Engineer: An arginine juts from a helix beside a hydrophobic patch on our target, an EthD domain-containing protein from Actinomycetes.

The target sequence is: MHDLYVLYNQPQDRESFDRHYTSKHIPLVRQLPLLQDFTWGKVAADAPDAHYLVARLTYASKADADNSLASVAGRASVQDLENFAQAGATVLNVPRERQE

The starting binder is a nanobody, numbered sequentially rather than by an antibody scheme: EVQLVESGGGLVQPGGSLRLSCAASGFSFARIASIGWVRRAPGKGEELVAYIHPLFSLTDYADSVKGRFTISADISKNTAYLQMNSLRVEDTAVYYCAKIRLGDIGSATHWGQGTLVTVSS

The two are predicted to dock like this:
Amino acid sequence: MHDLYVLYNQPQDRESFDRHYTSKHIPLVRQLPLLQDFTWGKVAADAPDAHYLVARLTYASKADADNSLASVAGRASVQDLENFAQAGATVLNVPRERQE
Amino acid sequence: EVQLVESGGGLVQPGGSLRLSCAASGFSFARIASIGWVRRAPGKGEELVAYIHPLFSLTDYADSVKGRFTISADISKNTAYLQMNSLRVEDTAVYYCAKIRLGDIGSATHWGQGTLVTVSS
Repeated sequence: MHDLYVLYNQPQDRESFDRHYTSKHIPLVRQLPLLQDFTWGKVAADAPDAHYLVARLTYASKADADNSLASVAGRASVQDLENFAQAGATVLNVPRERQE
Repeated sequence: EVQLVESGGGLVQPGGSLRLSCAASGFSFARIASIGWVRRAPGKGEELVAYIHPLFSLTDYADSVKGRFTISADISKNTAYLQMNSLRVEDTAVYYCAKIRLGDIGSATHWGQGTLVTVSS
């Protein structure tokens, strides 16, 4: 299993971010090929340097994640970040470990 | 002010290699951005040869350069690179770095001054 994490920085306008993420971005992400699971949540900390929202996209492998992002749907999802994530993001690729 | 400064061009023999650099200022690769390399050869229009979205390392290449050119980025240095291997005479062009939307040369907002690559025996 391979997880792609997107850690969004604090937006200048949280309401605008939330509106676009929910109504426009999430539907694009759900069209990603090879995606096995997609979850997201707002970070509970309220510090100005804390991340605002964390998304996790789960794939069977790193190769599947790469192929997904290179697809038409993947490119559309990455391009859509310009519409709401102007404050930036960090992207992490995590080969998932399991207990036992 | 957004600026893009290309370097690394020069004269090279067929089969040789060059590495182009594009140093960016006035915006950060740690934000949402795409960087492309565009070339203009004498008597030809512009060709988007490669682009990268640095945050996702999402890349694509023109068919004419696939397997020979590699685009990369160093976010900490705010610099993109184009490694050009197995160069051919037809690769002779002025190479420009541009800030663009992913894969869309028509959306370029800022251009560098260009660096000349000459491939000749």

Analyst: That is the target's R75, which the binder meets through its CDR2 and CDR3 loops. All structures and binding changes here come from computation, not experiment.

Engineer: Each round changes the best binder so far, the template. What about R31->H with L58->V?

Analyst: R31 in CDR1 grazes target Q86 and G88, while L58 in CDR2 rests against target L69, A70 and V78. Predicted affinity falls, so the template stays. The modelled pose is too uncertain to show new contacts or assign blame.

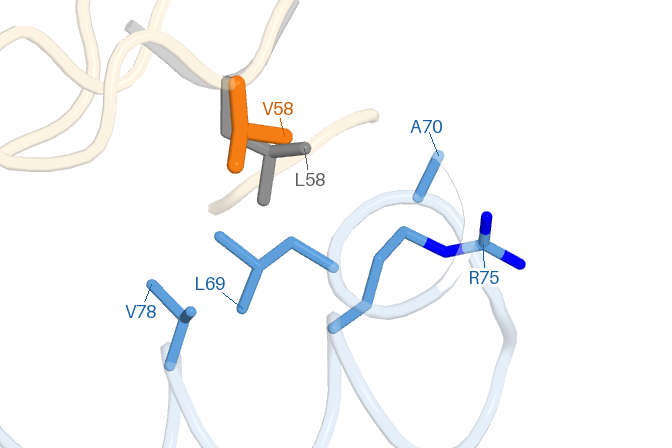
L58->V near target L69, A70, R75 and V78, with the old side chain gray, the new one orange and target residues blue. Throughout, dashed lines are the polar contacts of just the one model drawn; the discussion ignores those that don't recur across predictions.

Engineer: And A30->T with H53->N?

Analyst: A30 in CDR1 brushes target G88 and A89, and H53 in CDR2 leans on target V78. Predicted affinity holds about level, and neither change is kept. T30 makes a backbone hydrogen bond with target A89, N53 still meets V78, and binder R101 settles against target E82, apparently without net benefit.

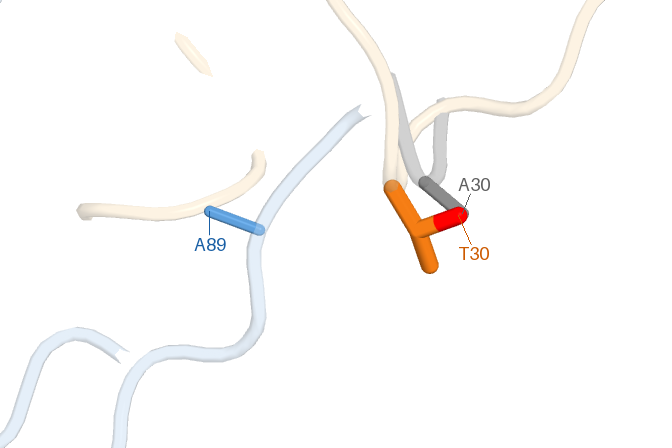
A30->T beside target A89.

Engineer: What does A33->F do?

Analyst: A33 in CDR1 has no stable target contact. Predicted affinity rises, and F33 joins the template. The ring only skims target E82, so contacts hardly explain the gain.

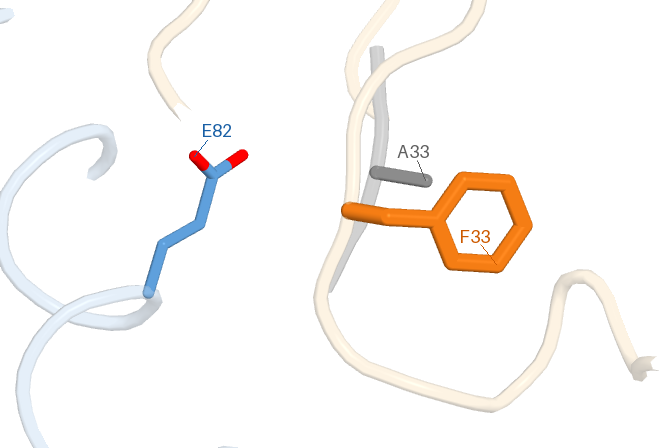
A33->F beside target E82.

Engineer: How about R31->T with I32->P?

Analyst: In this template's CDR1, R31 lies against target A87, and I32 against target L81, E82 and A85. Predicted affinity rises sharply, and both changes carry forward. T31 lightly touches target Q86, A87 and G88. P32 keeps the isoleucine's partners and adds Q86, while binder F56 reaches target L4. Proline may stiffen the loop in a shape that fits the helix end, though this round cannot separate the two changes.

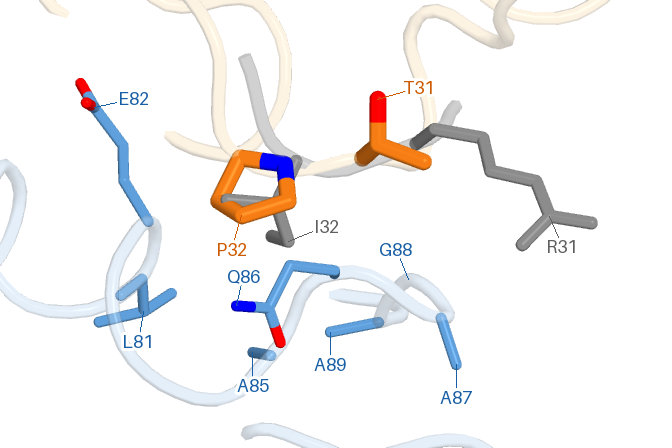
I32->P and R31->T with target L81, E82 and A85 through A89.

Engineer: And L102->G?

Analyst: L102 in CDR3 sits against target R75. The change brings a rise in predicted affinity and enters the template. G102 grazes target Q79 and E82, and binder D60 now rests on R75. Removing bulk may let the arginine settle against CDR2.

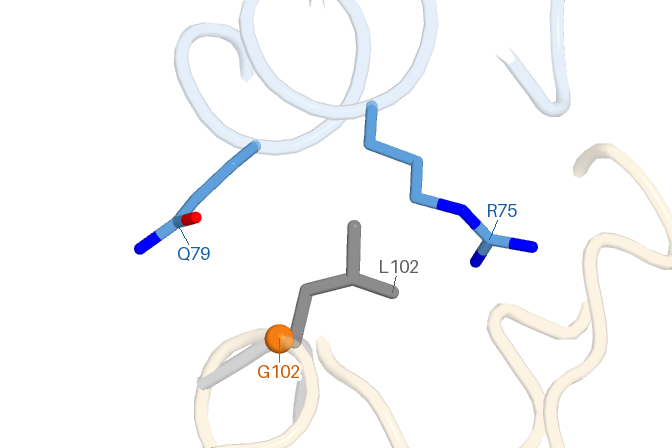
L102->G near target R75 and Q79.

Engineer: What comes of T31->S with R101->N?

Analyst: T31 brushes target Q86 and G88, and R101 in CDR3 lies against target E82, forming a salt bridge. Predicted affinity falls steeply, so both are dropped. S31 skims only G88, while N101 contacts target Q79 and hydrogen-bonds to E82. Losing the charge pair is the likely cost, although the serine may contribute.

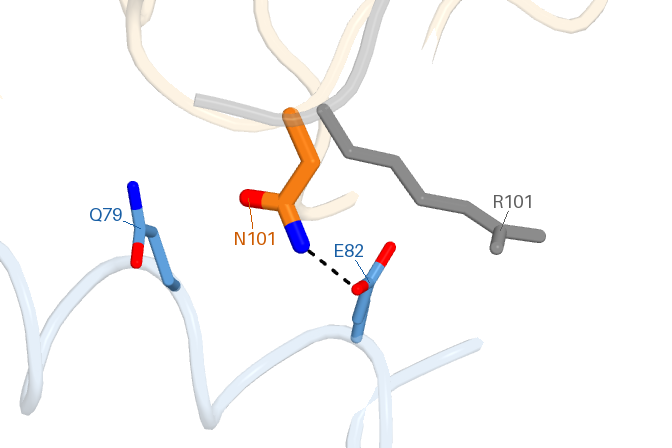
R101->N near target Q79 and E82.

Engineer: Suppose A30->T comes with P32->I?

Analyst: A30 now shares a backbone hydrogen bond with target A89, and P32 nestles against target L81, E82, A85 and Q86. There is a large fall in predicted affinity, and the template stands. T30 loses that bond, I32 loses Q86, and binder F56 leaves target L4. Since T30 is tolerated in its earlier pairing, suspicion rests mainly on removing the proline.

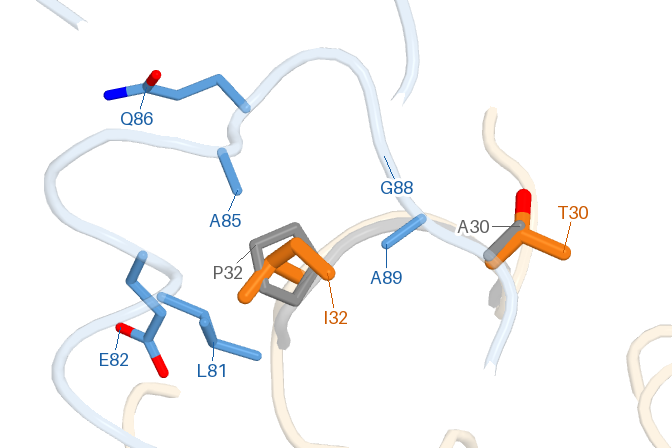
P32->I and A30->T with target L81, E82, A85, Q86, G88 and A89.

Engineer: What about L58->G?

Analyst: L58 covers target L69, A70, R75 and V78. Predicted affinity falls sharply, so leucine stays. Glycine makes no lasting contact, binder F56 loses target L69, and binder D60 stops resting on R75. The leucine probably both buries hydrophobic surface and steadies its neighbours.

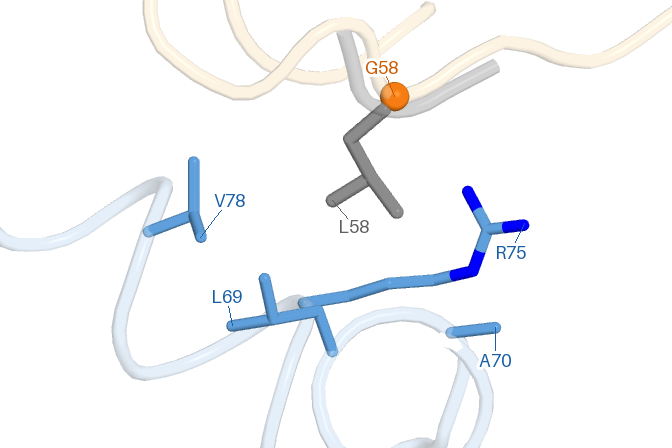
L58->G with target L69, A70, R75 and V78.

Engineer: And Y51->E with F56->W, both in CDR2?

Analyst: Y51 hydrogen-bonds to target R75, and F56 sits among target L4, V6, L69, V78, L81 and V91. Predicted affinity falls, and neither is adopted. E51 finds no steady partner despite its negative charge, and W56 loses L4. Tryptophan may fit this pocket between strands and helices less well, but either change could be responsible.

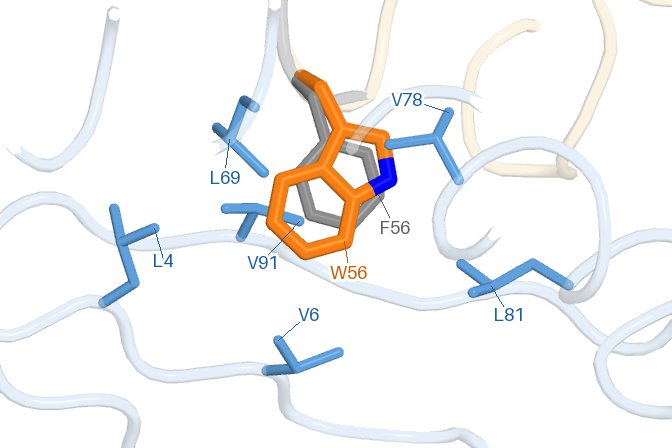
F56->W among target L4, V6, L69, V78, L81 and V91.

Engineer: How does F33->R fare?

Analyst: F33 just reaches target E82. Predicted affinity is essentially unchanged, as is the template. R33 lies against E82 and forms a salt bridge, whose benefit may be offset by stripping water from the charges.

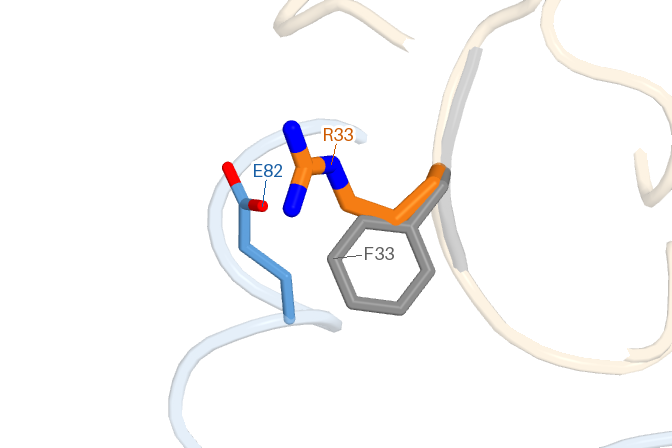
F33->R beside target E82.

Engineer: What about F33->A with Y51->H?

Analyst: F33 skims target E82, and Y51 has its hydrogen bond to target R75. Predicted affinity rises, making this the template. A33 and H51 merely brush those same partners, which leaves the gain unexplained. Because phenylalanine beats alanine in the earlier single change, histidine is the likelier contributor, but it is never tested alone.

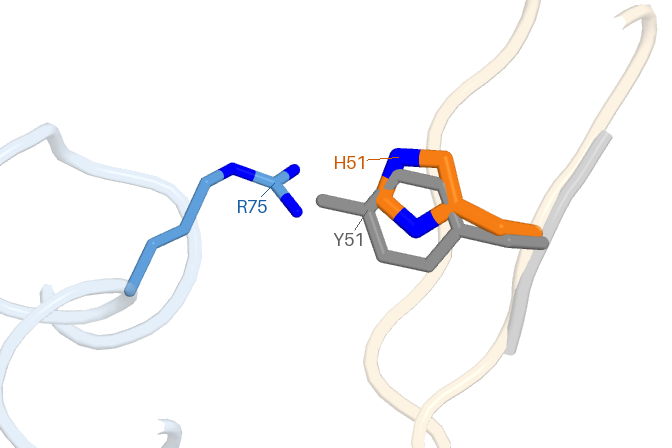
Y51->H beside target R75.

Engineer: And A30->N with P32->L?

Analyst: A30 bonds to the backbone of target A89, and P32 contacts target L81, E82 and A85. Predicted affinity falls a long way, and the pair is discarded. N30 keeps the backbone bond, whereas L32 loses E82. That again suggests the proline's shape matters, without isolating it.

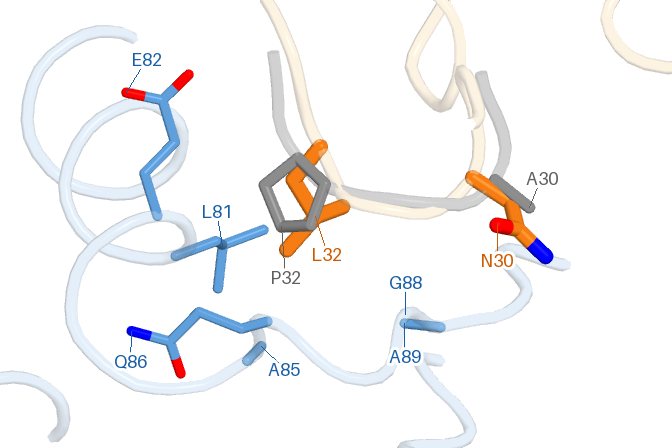
P32->L and A30->N with target L81, E82, A85, Q86, G88 and A89.

Engineer: What does P32->F do alone?

Analyst: P32 starts against the same three target residues. Predicted affinity falls heavily, so proline remains. F32 trades target E82 for A89, and binder L55, F56 and D60 lose their packing against target A89, V6 and R75, respectively. A bulky replacement for the compact, rigid proline seems to unsettle CDR2 too.

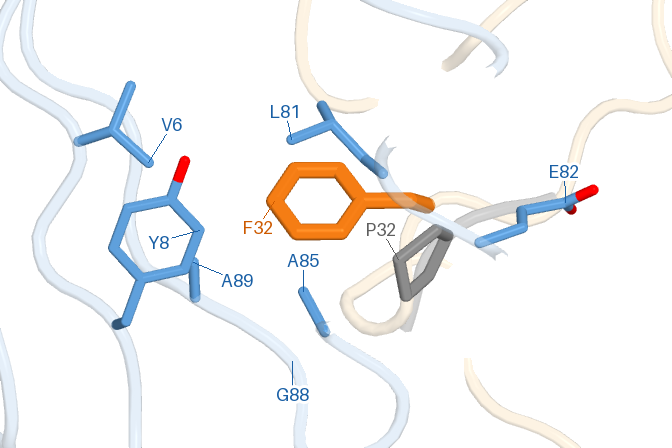
P32->F with target V6, Y8, L81, E82, A85, G88 and A89.

Engineer: How about F56->L?

Analyst: F56 spans the target pocket of L4, V6, L69, V78, L81 and V91. Predicted affinity falls, and the template holds. L56 retains only V78 and V91, although binder L55 also picks up V91. Leucine is hydrophobic but probably too small to fill the space.

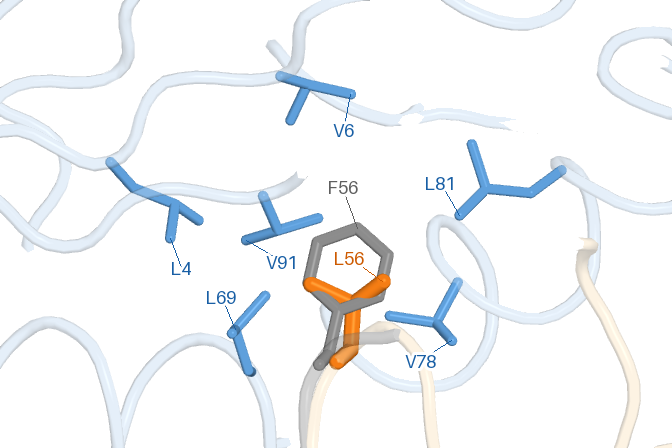
F56->L among target L4, V6, L69, V78, L81 and V91.

Engineer: And F56->T?

Analyst: F56 occupies that same pocket. With threonine, predicted affinity falls too, so phenylalanine is retained. T56 reaches only target V78, and its short, polar side chain presumably leaves much of the pocket empty.

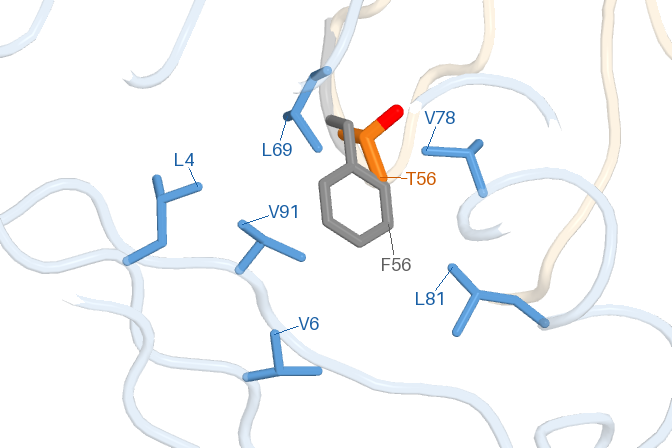
F56->T among target L4, V6, L69, V78, L81 and V91.

Engineer: What happens with L58->E and T59->K?

Analyst: L58 lies across target L69, A70, R75 and V78, and its CDR2 neighbour T59 has a backbone hydrogen bond to R75. Predicted affinity falls steeply, and neither change survives. E58 gains a salt bridge with R75 and keeps V78 but gives up L69 and A70, while K59 only grazes R75. The charge pair apparently cannot repay the lost hydrophobic contact and hydrogen bond.

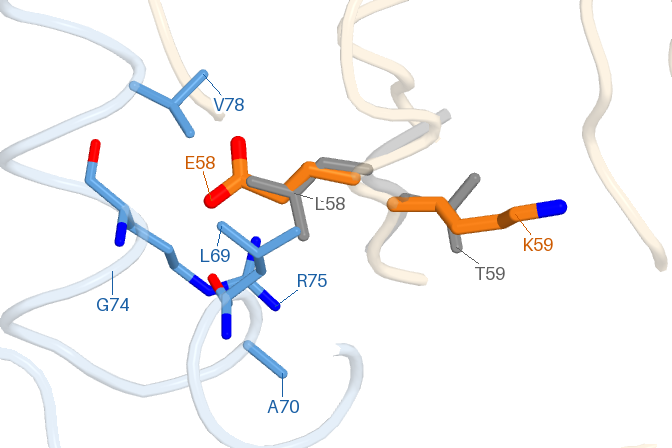
L58->E and T59->K with target L69, A70, G74, R75 and V78.

Engineer: Which design is best overall?

Analyst: The template carrying R31->T, I32->P, Y51->H and L102->G, with position 33 back to alanine. Its predicted affinity is far above the start's, and its interface is modelled with confidence.

Its sequence is: EVQLVESGGGLVQPGGSLRLSCAASGFSFATPASIGWVRRAPGKGEELVAHIHPLFSLTDYADSVKGRFTISADISKNTAYLQMNSLRVEDTAVYYCAKIRGGDIGSATHWGQGTLVTVSS

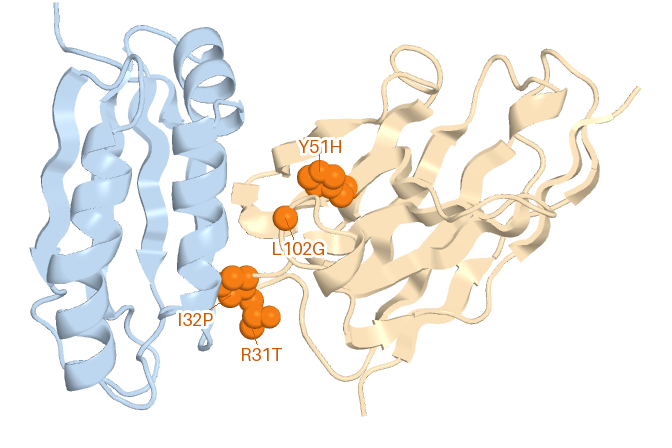
The whole final complex, with the target pale blue, the binder pale orange and side chains that differ from the start as orange spheres.

Engineer: So what does this target want from a binder?

Analyst: The predictions favor three nonpolar anchors: compact P32 against target L81, E82 and A85, aromatic F56 in the hydrophobic pocket, and L58 across target L69, A70, R75 and V78. Backbone hydrogen bonds join binder A30 to target A89 and binder T59 to target R75. Glycine is preferred to leucine at binder position 102, and paired changes suggest keeping positively charged R101 near target E82 and H51 near target R75.

They argue against bulk at binder position 32, smaller side chains or possibly tryptophan at 56, and shrinking or probably charging 58. A new salt bridge is no guarantee either: neither design that adds one gains predicted affinity.